Mutating a nanobody against the Toprim domain of DNA primase

A tryptophan on a helix is the landmark of this site on the Toprim domain of Pseudomonas aeruginosa DNA primase. The site also takes in basic residues, several leucines, a polar loop and a strand bearing phenylalanines.

Target sequence: DEIMVVEGYMDVIALAQQGIRNAVATLGTATSEEHIKRLFRLVPSILFCFDGDQAGRKAAWRALESVLPNLQDGKRVRFLFLP

Starting nanobody (VHH): EVQLVESGGGLVQPGRSLTLSCAASGFSFDVLAEGWYRQAPGKQRELVAAISDRGTIYADSVKGRFTISRDNAKNSIYLQMNSLRPEDTALYYCARDERLGYVYDIVWGQGTQVTVSS

Structure prediction before any mutation:
Amino acid sequence: DEIMVVEGYMDVIALAQQGIRNAVATLGTATSEEHIKRLFRLVPSILFCFDGDQAGRKAAWRALESVLPNLQDGKRVRFLFLP
Amino acid sequence: EVQLVESGGGLVQPGRSLTLSCAASGFSFDVLAEGWYRQAPGKQRELVAAISDRGTIYADSVKGRFTISRDNAKNSIYLQMNSLRPEDTALYYCARDERLGYVYDIVWGQGTQVTVSS
């Protein structure tokens, strides 16, 4: 069980149209420790998907700042950087 | 695949210092972050410190006492622990990401025990 976190709400809609319904977007909310705690209550694993440019790398570090303090036993995080 | 081996734990008196080491074996071209976690008996594992090219993170309970560092030439990270307290007693794990293609995942070590007692 895994939730994919993408950067845009339109990406969530597009993925849902293709049958991928386990995605959420960060648009309109910052990735915060509170958001991460809520996600980990729903699923044990989070996959972050960012663009592979410098902006995406900065977003990944900001996500890590929220995730690392909440990476308790049985929880998993992965990061995917798009070419 | 990356394997992580912690060392440097032991029994020490309150107020003393220890340095933990974590050596990584295997090839890793690109690392997002690496760090130290700890787990005391009956408690959840918690982040102690993390380091990346973009900065460091410390748990509030260790700020000013612990310092994380890394040596890329030795493919190792370290945790300098000063002014140790009984509350620091725990199994200390190192962790870092491992890249496989476009995906980064977290790899964990086996842990090294730190016991702070009079």
């Amino acid at each position: 069980d895994e939730i994919m976190v993408v950067e845009g709400y339109m990406d969530v809609i597009a993925l849902a149209q293709q049958g991928i319904r386990n995605a959420v977007a960060t648009l309109g909310t910052a990735t915060s420790e509170e958001h991460i705690k809520r996600l980990f209550r729903l699923v044990p694993s989070i996959l972050f998907c960012f663009d592979g440019d410098q902006a995406g790398r900065k977003a990944a570090w900001r996500a890590l700042e929220s995730v690392l303090p909440n990476l308790q036993d049985g929880k998993r995080v992965r990061f995917l950087f798009l070419p | 695949e990356v394997q992580l081996v912690e060392s440097g734990g032991g029994l020490v008196q309150p107020g003393r210092s220890l340095t933990l080491s974590c050596a990584a074996s295997g090839f890793s071209f690109d690392v997002l972050a690496e760090g130290w976690y700890r787990q005391a008996p009956g408690k959840q594992r918690e982040l102690v410190a993390a380091i990346s090219d973009r900065g460091t993170i410390y748990a509030d309970s260790v700020k000013g006492r612990f310092t994380i560092s890394r040596d890329n030439a030795k493919n190792s990270i370290y945790l300098q622990m000063n002014s140790l307290r009984p509350e620091d007693t725990a199994l200390y794990y190192c962790a870092r990401d491992e890249r496989l293609g476009y995906v980064y995942d977290i790899v964990w070590g086996q842990g090294t025990q730190v016991t702070v007692s009079s």

All structures and outcomes here are computed, and none is measured. Residues are numbered sequentially along each chain, without an antibody numbering scheme.

At the start, the binder's CDR2 residues Ser52, Arg54 and Ile57 surround that tryptophan, target Trp61. In CDR1, Asp30 forms a salt bridge with target Arg57, and Leu32 rests against target Phe79 and Phe81. CDR3 runs along the strand, with Tyr102 and Tyr104 making backbone hydrogen bonds to target Phe81 and Phe79, respectively. The binder's framework covers the target from Leu68 to Asp73. This design is the first baseline, and each mutant is made from and compared with the baseline of the moment.

The A33F mutant's affinity probably rises above the baseline. In CDR1, Ala33 only grazes target Trp61 and Leu64, whereas the phenylalanine ring lies against target Leu64 and Leu68. It seems to fill a hydrophobic space that a methyl group leaves open. A33F is carried forward.

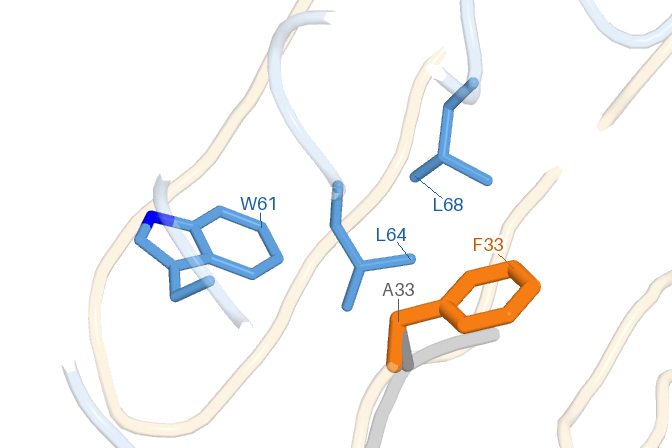
A33F beside target Trp61, Leu64 and Leu68, with the old side chain gray, the new one orange and target residues blue. Only one of the repeated predictions is pictured each time, with dashes for its possible hydrogen bonds; the text counts only contacts that most of the models share.

The predicted affinity conferred by F33T, R54Q and Y102L trails that of the baseline. Binder Thr33 keeps target Leu64 but loses Leu68, and binder Gln54 keeps target Trp61 but loses Lys58. Leu102, like the tyrosine it replaces, only skims the target strand. Thinner coverage of the helical surface is a plausible cause, though the mutations cannot be separated. The baseline stands.

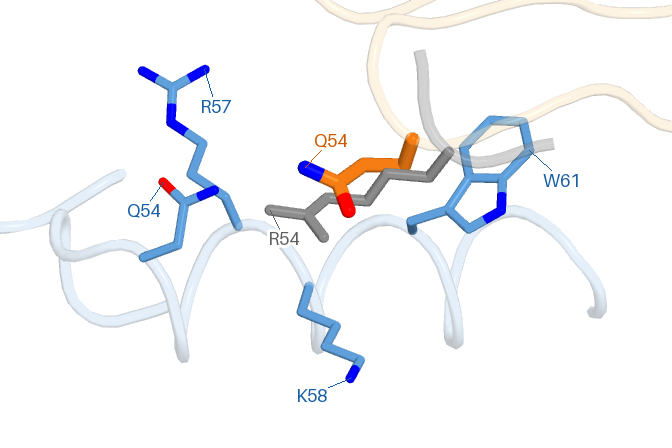
R54Q among target Gln54, Arg57, Lys58 and Trp61.

The mutant with R54Y, Y104H and I106V is predicted to show stronger binding than the baseline. Binder Tyr54 lies against target Arg57, Lys58 and Trp61 and hydrogen-bonds to target Gln54. A neutral ring may suit this basic patch better than another positive charge. In CDR3, His104 keeps the backbone bond and touches target Phe79 as well as Phe81, while the shorter Val106 draws back from target Val77. No mutation earns the credit alone, and all three enter the baseline.

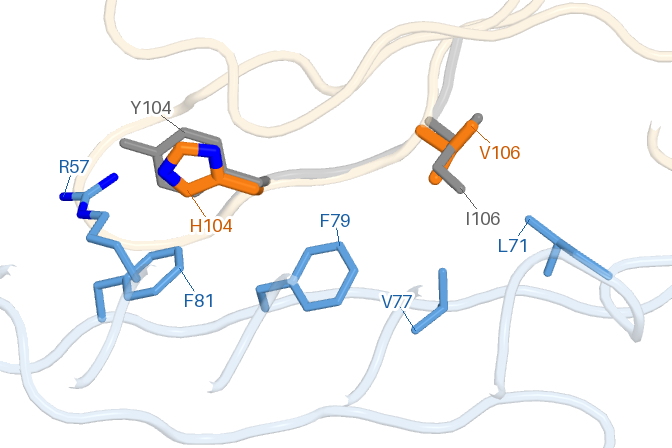
Y104H and I106V with target Arg57, Leu71, Val77, Phe79 and Phe81.

Probably, Y54W, T56V and H104W leave the binder holding the target just as tightly. Both tryptophans cover the same residues as their predecessors, although the hydrogen bond to target Gln54 goes. CDR2 position 56 stays at the fringe of target Trp61. Salt bridges to target Arg57 and Asp73 also disappear, without an evident net cost. Nothing is kept.

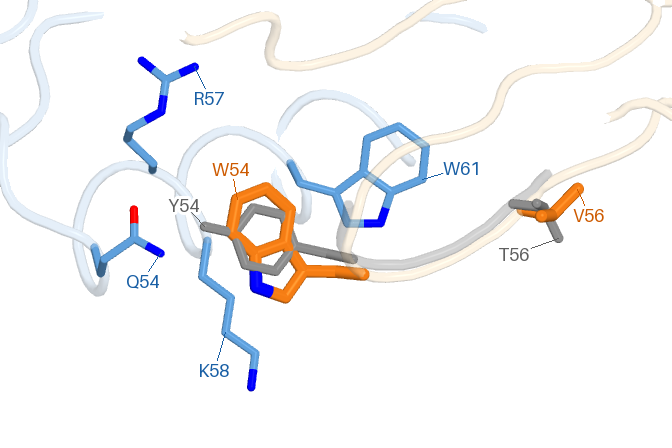
Y54W and T56V near target Gln54, Arg57, Lys58 and Trp61.

With H104W alone, affinity probably sinks below the baseline. Binder Trp104 retains the backbone bond but trades side-chain contact with target Phe79 for Arg57, and binder Tyr54 loses its hydrogen bond. The larger ring may fit awkwardly here, in a way that the accompanying mutations offset in the previous mutant. His104 stays.

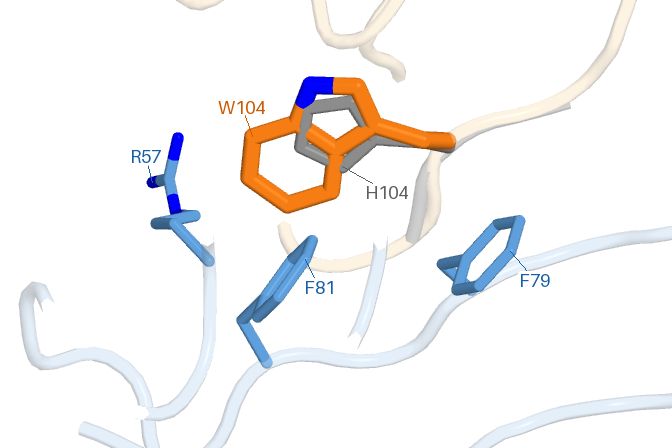
H104W with target Arg57, Phe79 and Phe81.

The computed affinity conferred by D97S, V103I and H104Y roughly equals that of the baseline. Within CDR3, position 97 has no lasting contact either way, and Ile103 meets target Arg78 as valine does. Binder Tyr104 adds a hydrogen bond to target Arg57 but gives up side-chain contact with Phe79, perhaps an even exchange. The baseline is unchanged.

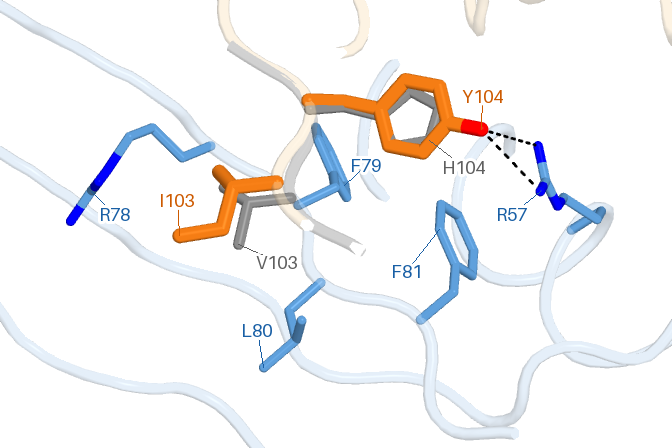
H104Y and V103I with target Arg57 and the strand from Arg78 to Phe81.

The mutant with L32V, F33T and Y102R is expected to show far weaker binding than the baseline. It cannot be placed reliably on the target, so there are no new contacts to read. In the baseline, binder Leu32 and Phe33 together cover target Ala60, Trp61, Leu64 and Leu68, and Tyr102 bonds to the strand. Shrinking both CDR1 side chains may hollow out the hydrophobic centre, though the arginine could also contribute. The mutant is dropped.

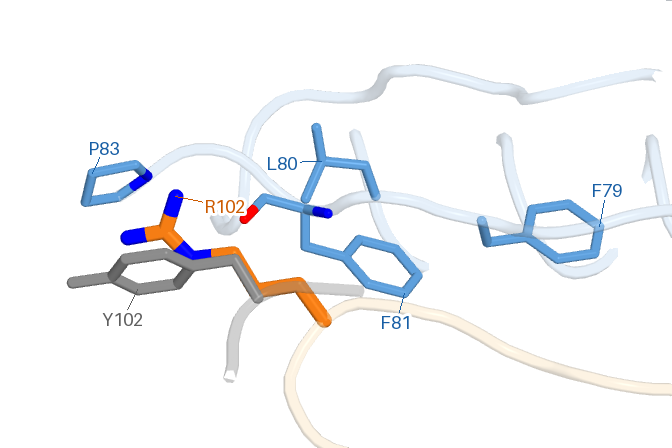
Y102R with target Phe79, Leu80, Phe81 and Pro83.

Probably, D30Q leaves binding about as tight as before. The salt bridge from binder Asp30 to target Arg57 gives way to packing and a backbone hydrogen bond with the same arginine, and the backbone of binder Val31 bonds to it too. These contacts may make up for the lost charge pair. Asp30 is retained.

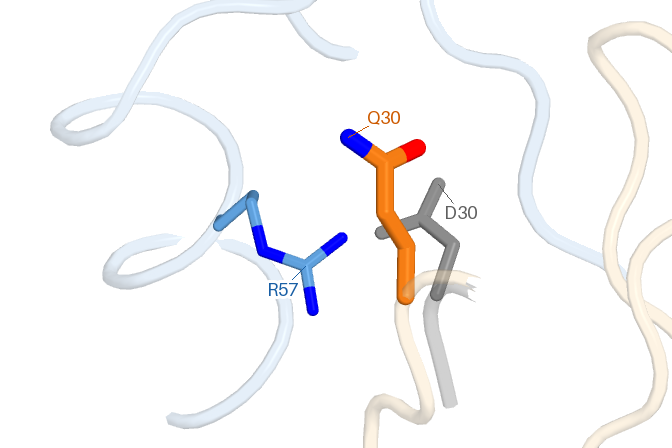
D30Q beside target Arg57.

With D30E, Y54F and V103D, affinity probably falls below the baseline. Binder Glu30 preserves the salt bridge, and Phe54 keeps the ring contacts but has no hydroxyl for target Gln54. Binder Asp103 replaces packing against target Arg78 with a salt bridge, which may not repay the cost of stripping water from a carboxylate. Some framework contacts with target Leu71 and Asp73 also go, so the cause is uncertain. None of these mutations is kept.

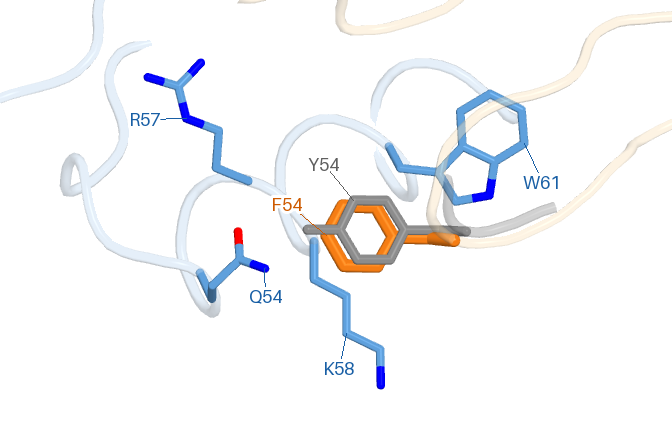
Y54F among target Gln54, Arg57, Lys58 and Trp61.

The modelled affinity conferred by Y102G, H104Y and V106T about matches that of the baseline. Binder Gly102 loses the backbone bond to target Phe81, while Tyr104 gains a hydrogen bond to target Arg57, and the two effects may cancel. Binder Thr106, like valine, hardly reaches target Leu71 and Val77. The baseline holds.

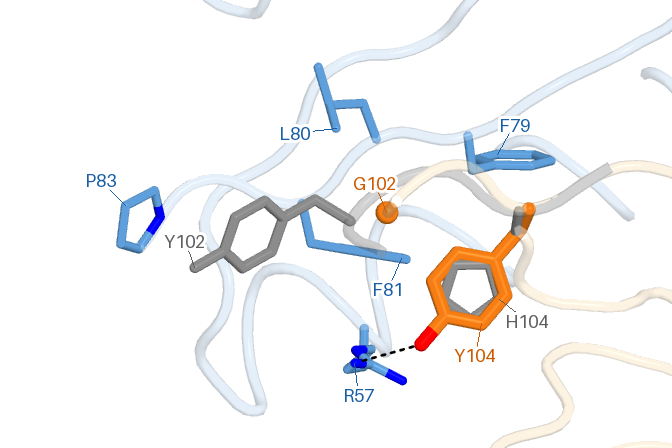
H104Y and Y102G with target Arg57, Phe79, Leu80, Phe81 and Pro83.

The mutant with Y54D, T56I and Y102K is predicted to show binding on par with the baseline. Binder Asp54 forms a salt bridge with target Lys58 and still touches Trp61, so a complementary charge may stand in for the ring's broader contact. Binder Ile56 remains peripheral, and Lys102 loses the backbone bond to target Phe81. The mutations are set aside.

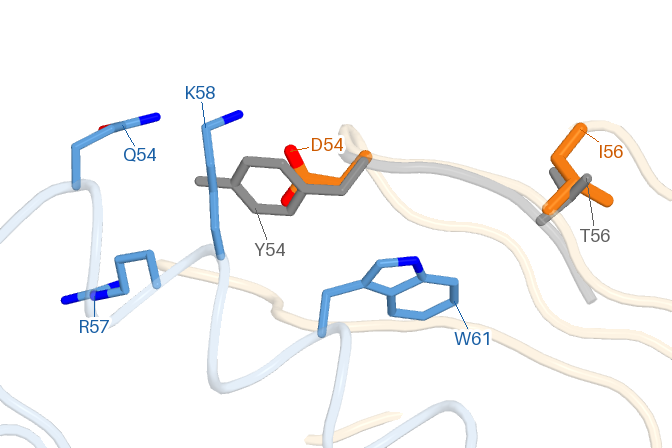
Y54D and T56I near target Gln54, Arg57, Lys58 and Trp61.

Probably, F29D, S52G and V103I leave the binder gripping the target more tightly. Binder Ile103 reaches target Leu80 as well as Arg78, Gly52 eases away from target Trp61, and CDR1 position 29 makes no lasting contact before or after. The added hydrophobic contact may help, but V103I also appears in an earlier mutant with no predicted gain, so the contacts explain this only partly. All three mutations join the baseline.

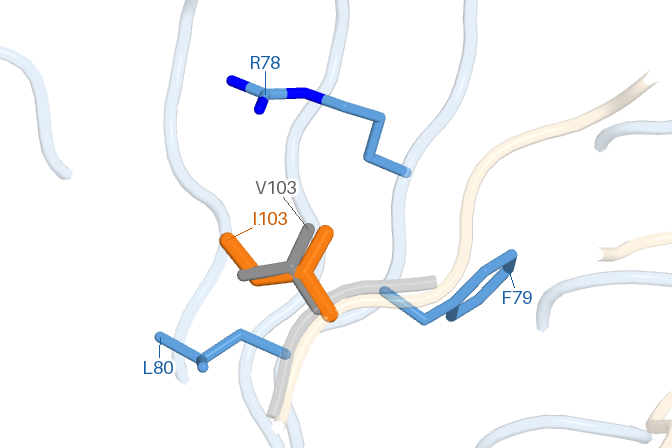
V103I beside target Arg78, Phe79 and Leu80.

The Y102G mutant's affinity probably stays level with this baseline. Glycine gives up the backbone bond to target Phe81 and the contact with Pro83, while binder His104 picks up target Phe79. That a whole ring can go suggests this end of the strand pairing contributes little. Tyr102 remains.

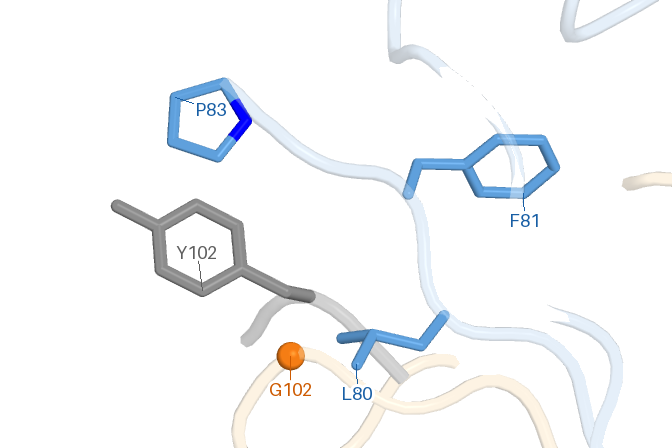
Y102G near target Leu80, Phe81 and Pro83.

The expected affinity conferred by H104Y is about equal to that of the baseline. Tyrosine keeps the backbone bond, hydrogen-bonds to target Arg57 and touches both Phe79 and Phe81, while binder Ile103 loses target Leu80. Histidine and tyrosine look interchangeable here, which hints that Y104H is not the source of the earlier gain. His104 is kept.

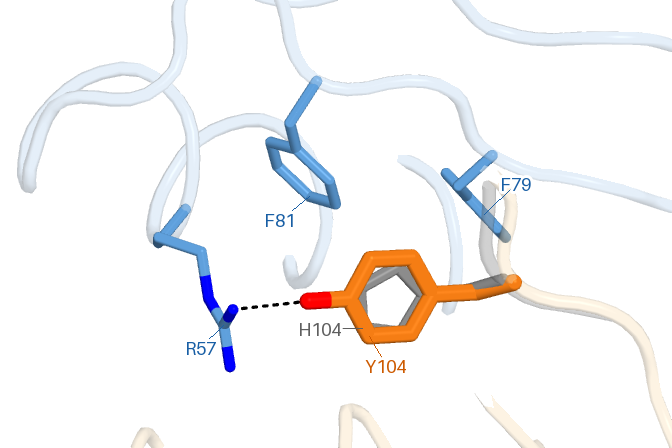
H104Y with target Arg57, Phe79 and Phe81.

The mutant with E34S, Y102G and H104Y is expected to bind about as well as the baseline. CDR1 position 34 has no stable target contact as either residue. Binder Gly102 again lets go of target Phe81 and Pro83, and Tyr104 again reaches target Arg57. Mutations that are neutral separately appear neutral together, and the baseline stands.

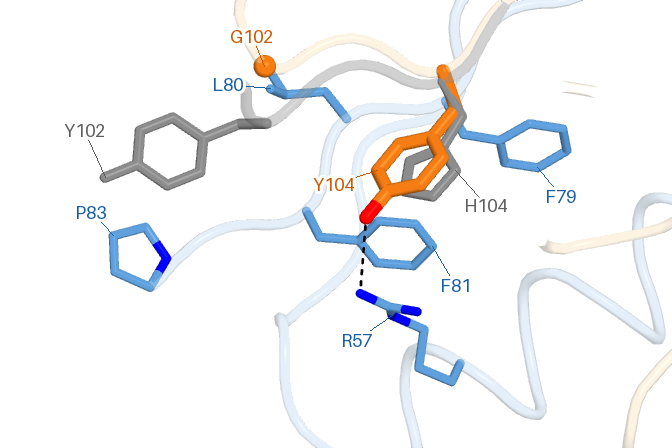
H104Y and Y102G beside target Arg57, Phe79, Leu80, Phe81 and Pro83.

Probably, E34S, H104Y and V106T leave the binder attached just as tightly. Binder Ser34 has no steady partner, Tyr104 bonds to target Arg57, and Thr106 only brushes target Leu71 and Val77. Such light contact may be why position 106 tolerates a hydroxyl. Binder Tyr102 loses its hold on target Phe81 and Pro83. Nothing is carried forward.

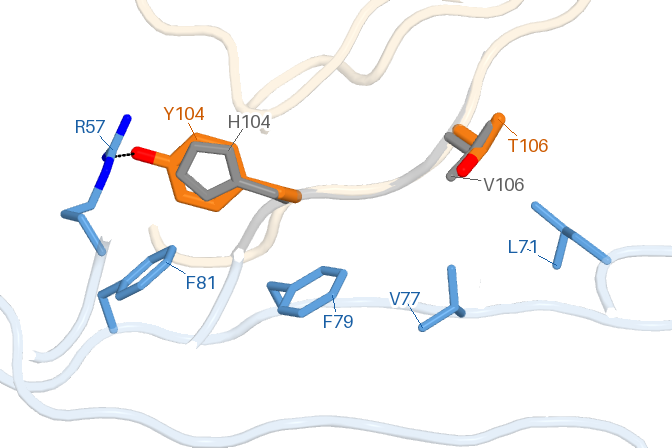
H104Y and V106T with target Arg57, Leu71, Val77, Phe79 and Phe81.

With G55V, Y102A and H104Q, affinity probably drops below the baseline. In CDR2, Val55 gains contact with target Glu65, but Tyr54 leaves target Arg57 and Lys58, and binder Asp30 loses its salt bridge. Binder Gln104 keeps the backbone bond without lying against target Phe81, and Ala102 only skims the strand. Since position 102 tolerates glycine, a disturbed CDR2 or the missing ring at 104 is the likelier cause. The baseline is retained.

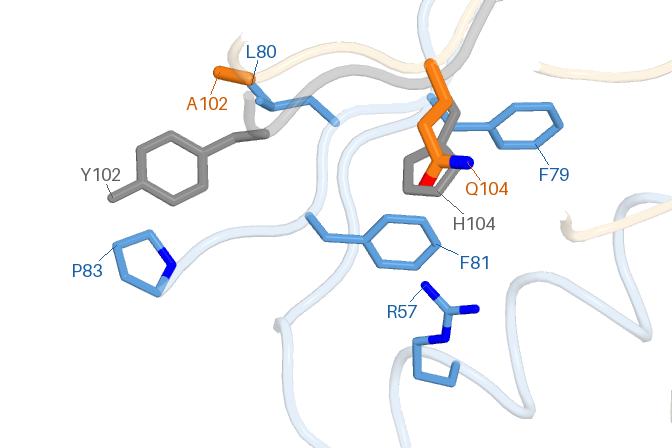
H104Q and Y102A with target Arg57, Phe79, Leu80, Phe81 and Pro83.

The predicted affinity conferred by F33G, Y54E and I103V trails that of the baseline by a wide margin. Binder Gly33 abandons target Leu64 and Leu68, and framework Tyr37 and Trp108 lose target Leu71. Binder Glu54 hydrogen-bonds to target Gln54 but no longer touches Arg57, and binder Val103 falls short of target Leu80. Given the result of A33F alone, the missing Phe33 ring is the leading suspect. The mutant is discarded.

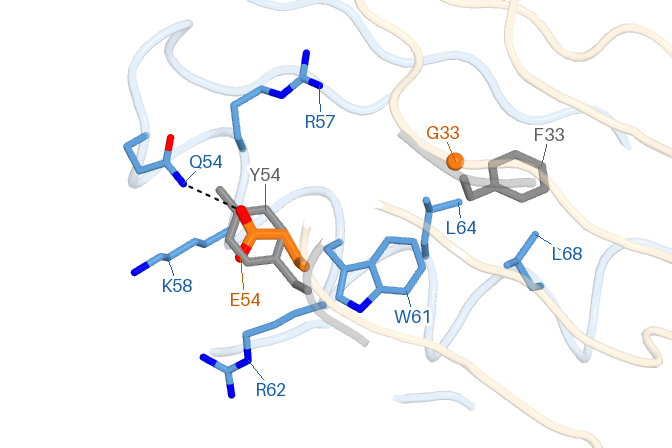
Y54E and F33G with target Gln54, Arg57, Lys58, Trp61, Leu64 and Leu68.

The best design overall carries F29D, A33F, S52G, R54Y, V103I, Y104H and I106V. It is predicted to bind far better than the starting nanobody, with a confidently modelled interface.

Final sequence: EVQLVESGGGLVQPGRSLTLSCAASGFSDDVLFEGWYRQAPGKQRELVAAIGDYGTIYADSVKGRFTISRDNAKNSIYLQMNSLRPEDTALYYCARDERLGYIHDVVWGQGTQVTVSS

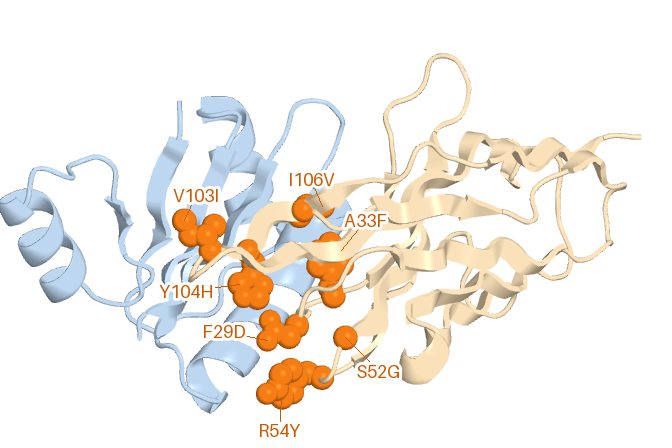
The final complex, with the target pale blue, the binder pale orange and the side chains that differ from the start as orange spheres.

The predictions favor, most clearly, a large hydrophobic side chain at binder position 33, against target Leu64 and Leu68. Phenylalanine helps on its own, and every mutant that shrinks it fares worse, although always alongside other mutations. At binder position 54 they favor tyrosine across target Arg57, Lys58 and Trp61, with tryptophan or aspartate tolerated in combination.

Along the strand, the favored binder pairs the backbone of position 104 with target Phe79 and lays histidine or tyrosine against Phe81. A branched hydrophobic residue at 103 lies against target Arg78, and Asp105 pairs with target Arg76. Framework Tyr37, Gln39, Arg45, Leu47 and Trp108 cover the target from Leu68 to Asp73, though neither they nor Asp105 are tested by mutation.

Binder position 30 accepts glutamine and position 102 accepts glycine, and an added hydrogen bond or salt bridge does not reliably improve predicted binding. The predictions argue against small residues at 33 and against tryptophan introduced alone at 104. With less certainty, because these appear only in combinations, they also disfavor valine at 32 or 55, aspartate at 103 and glutamine at 104.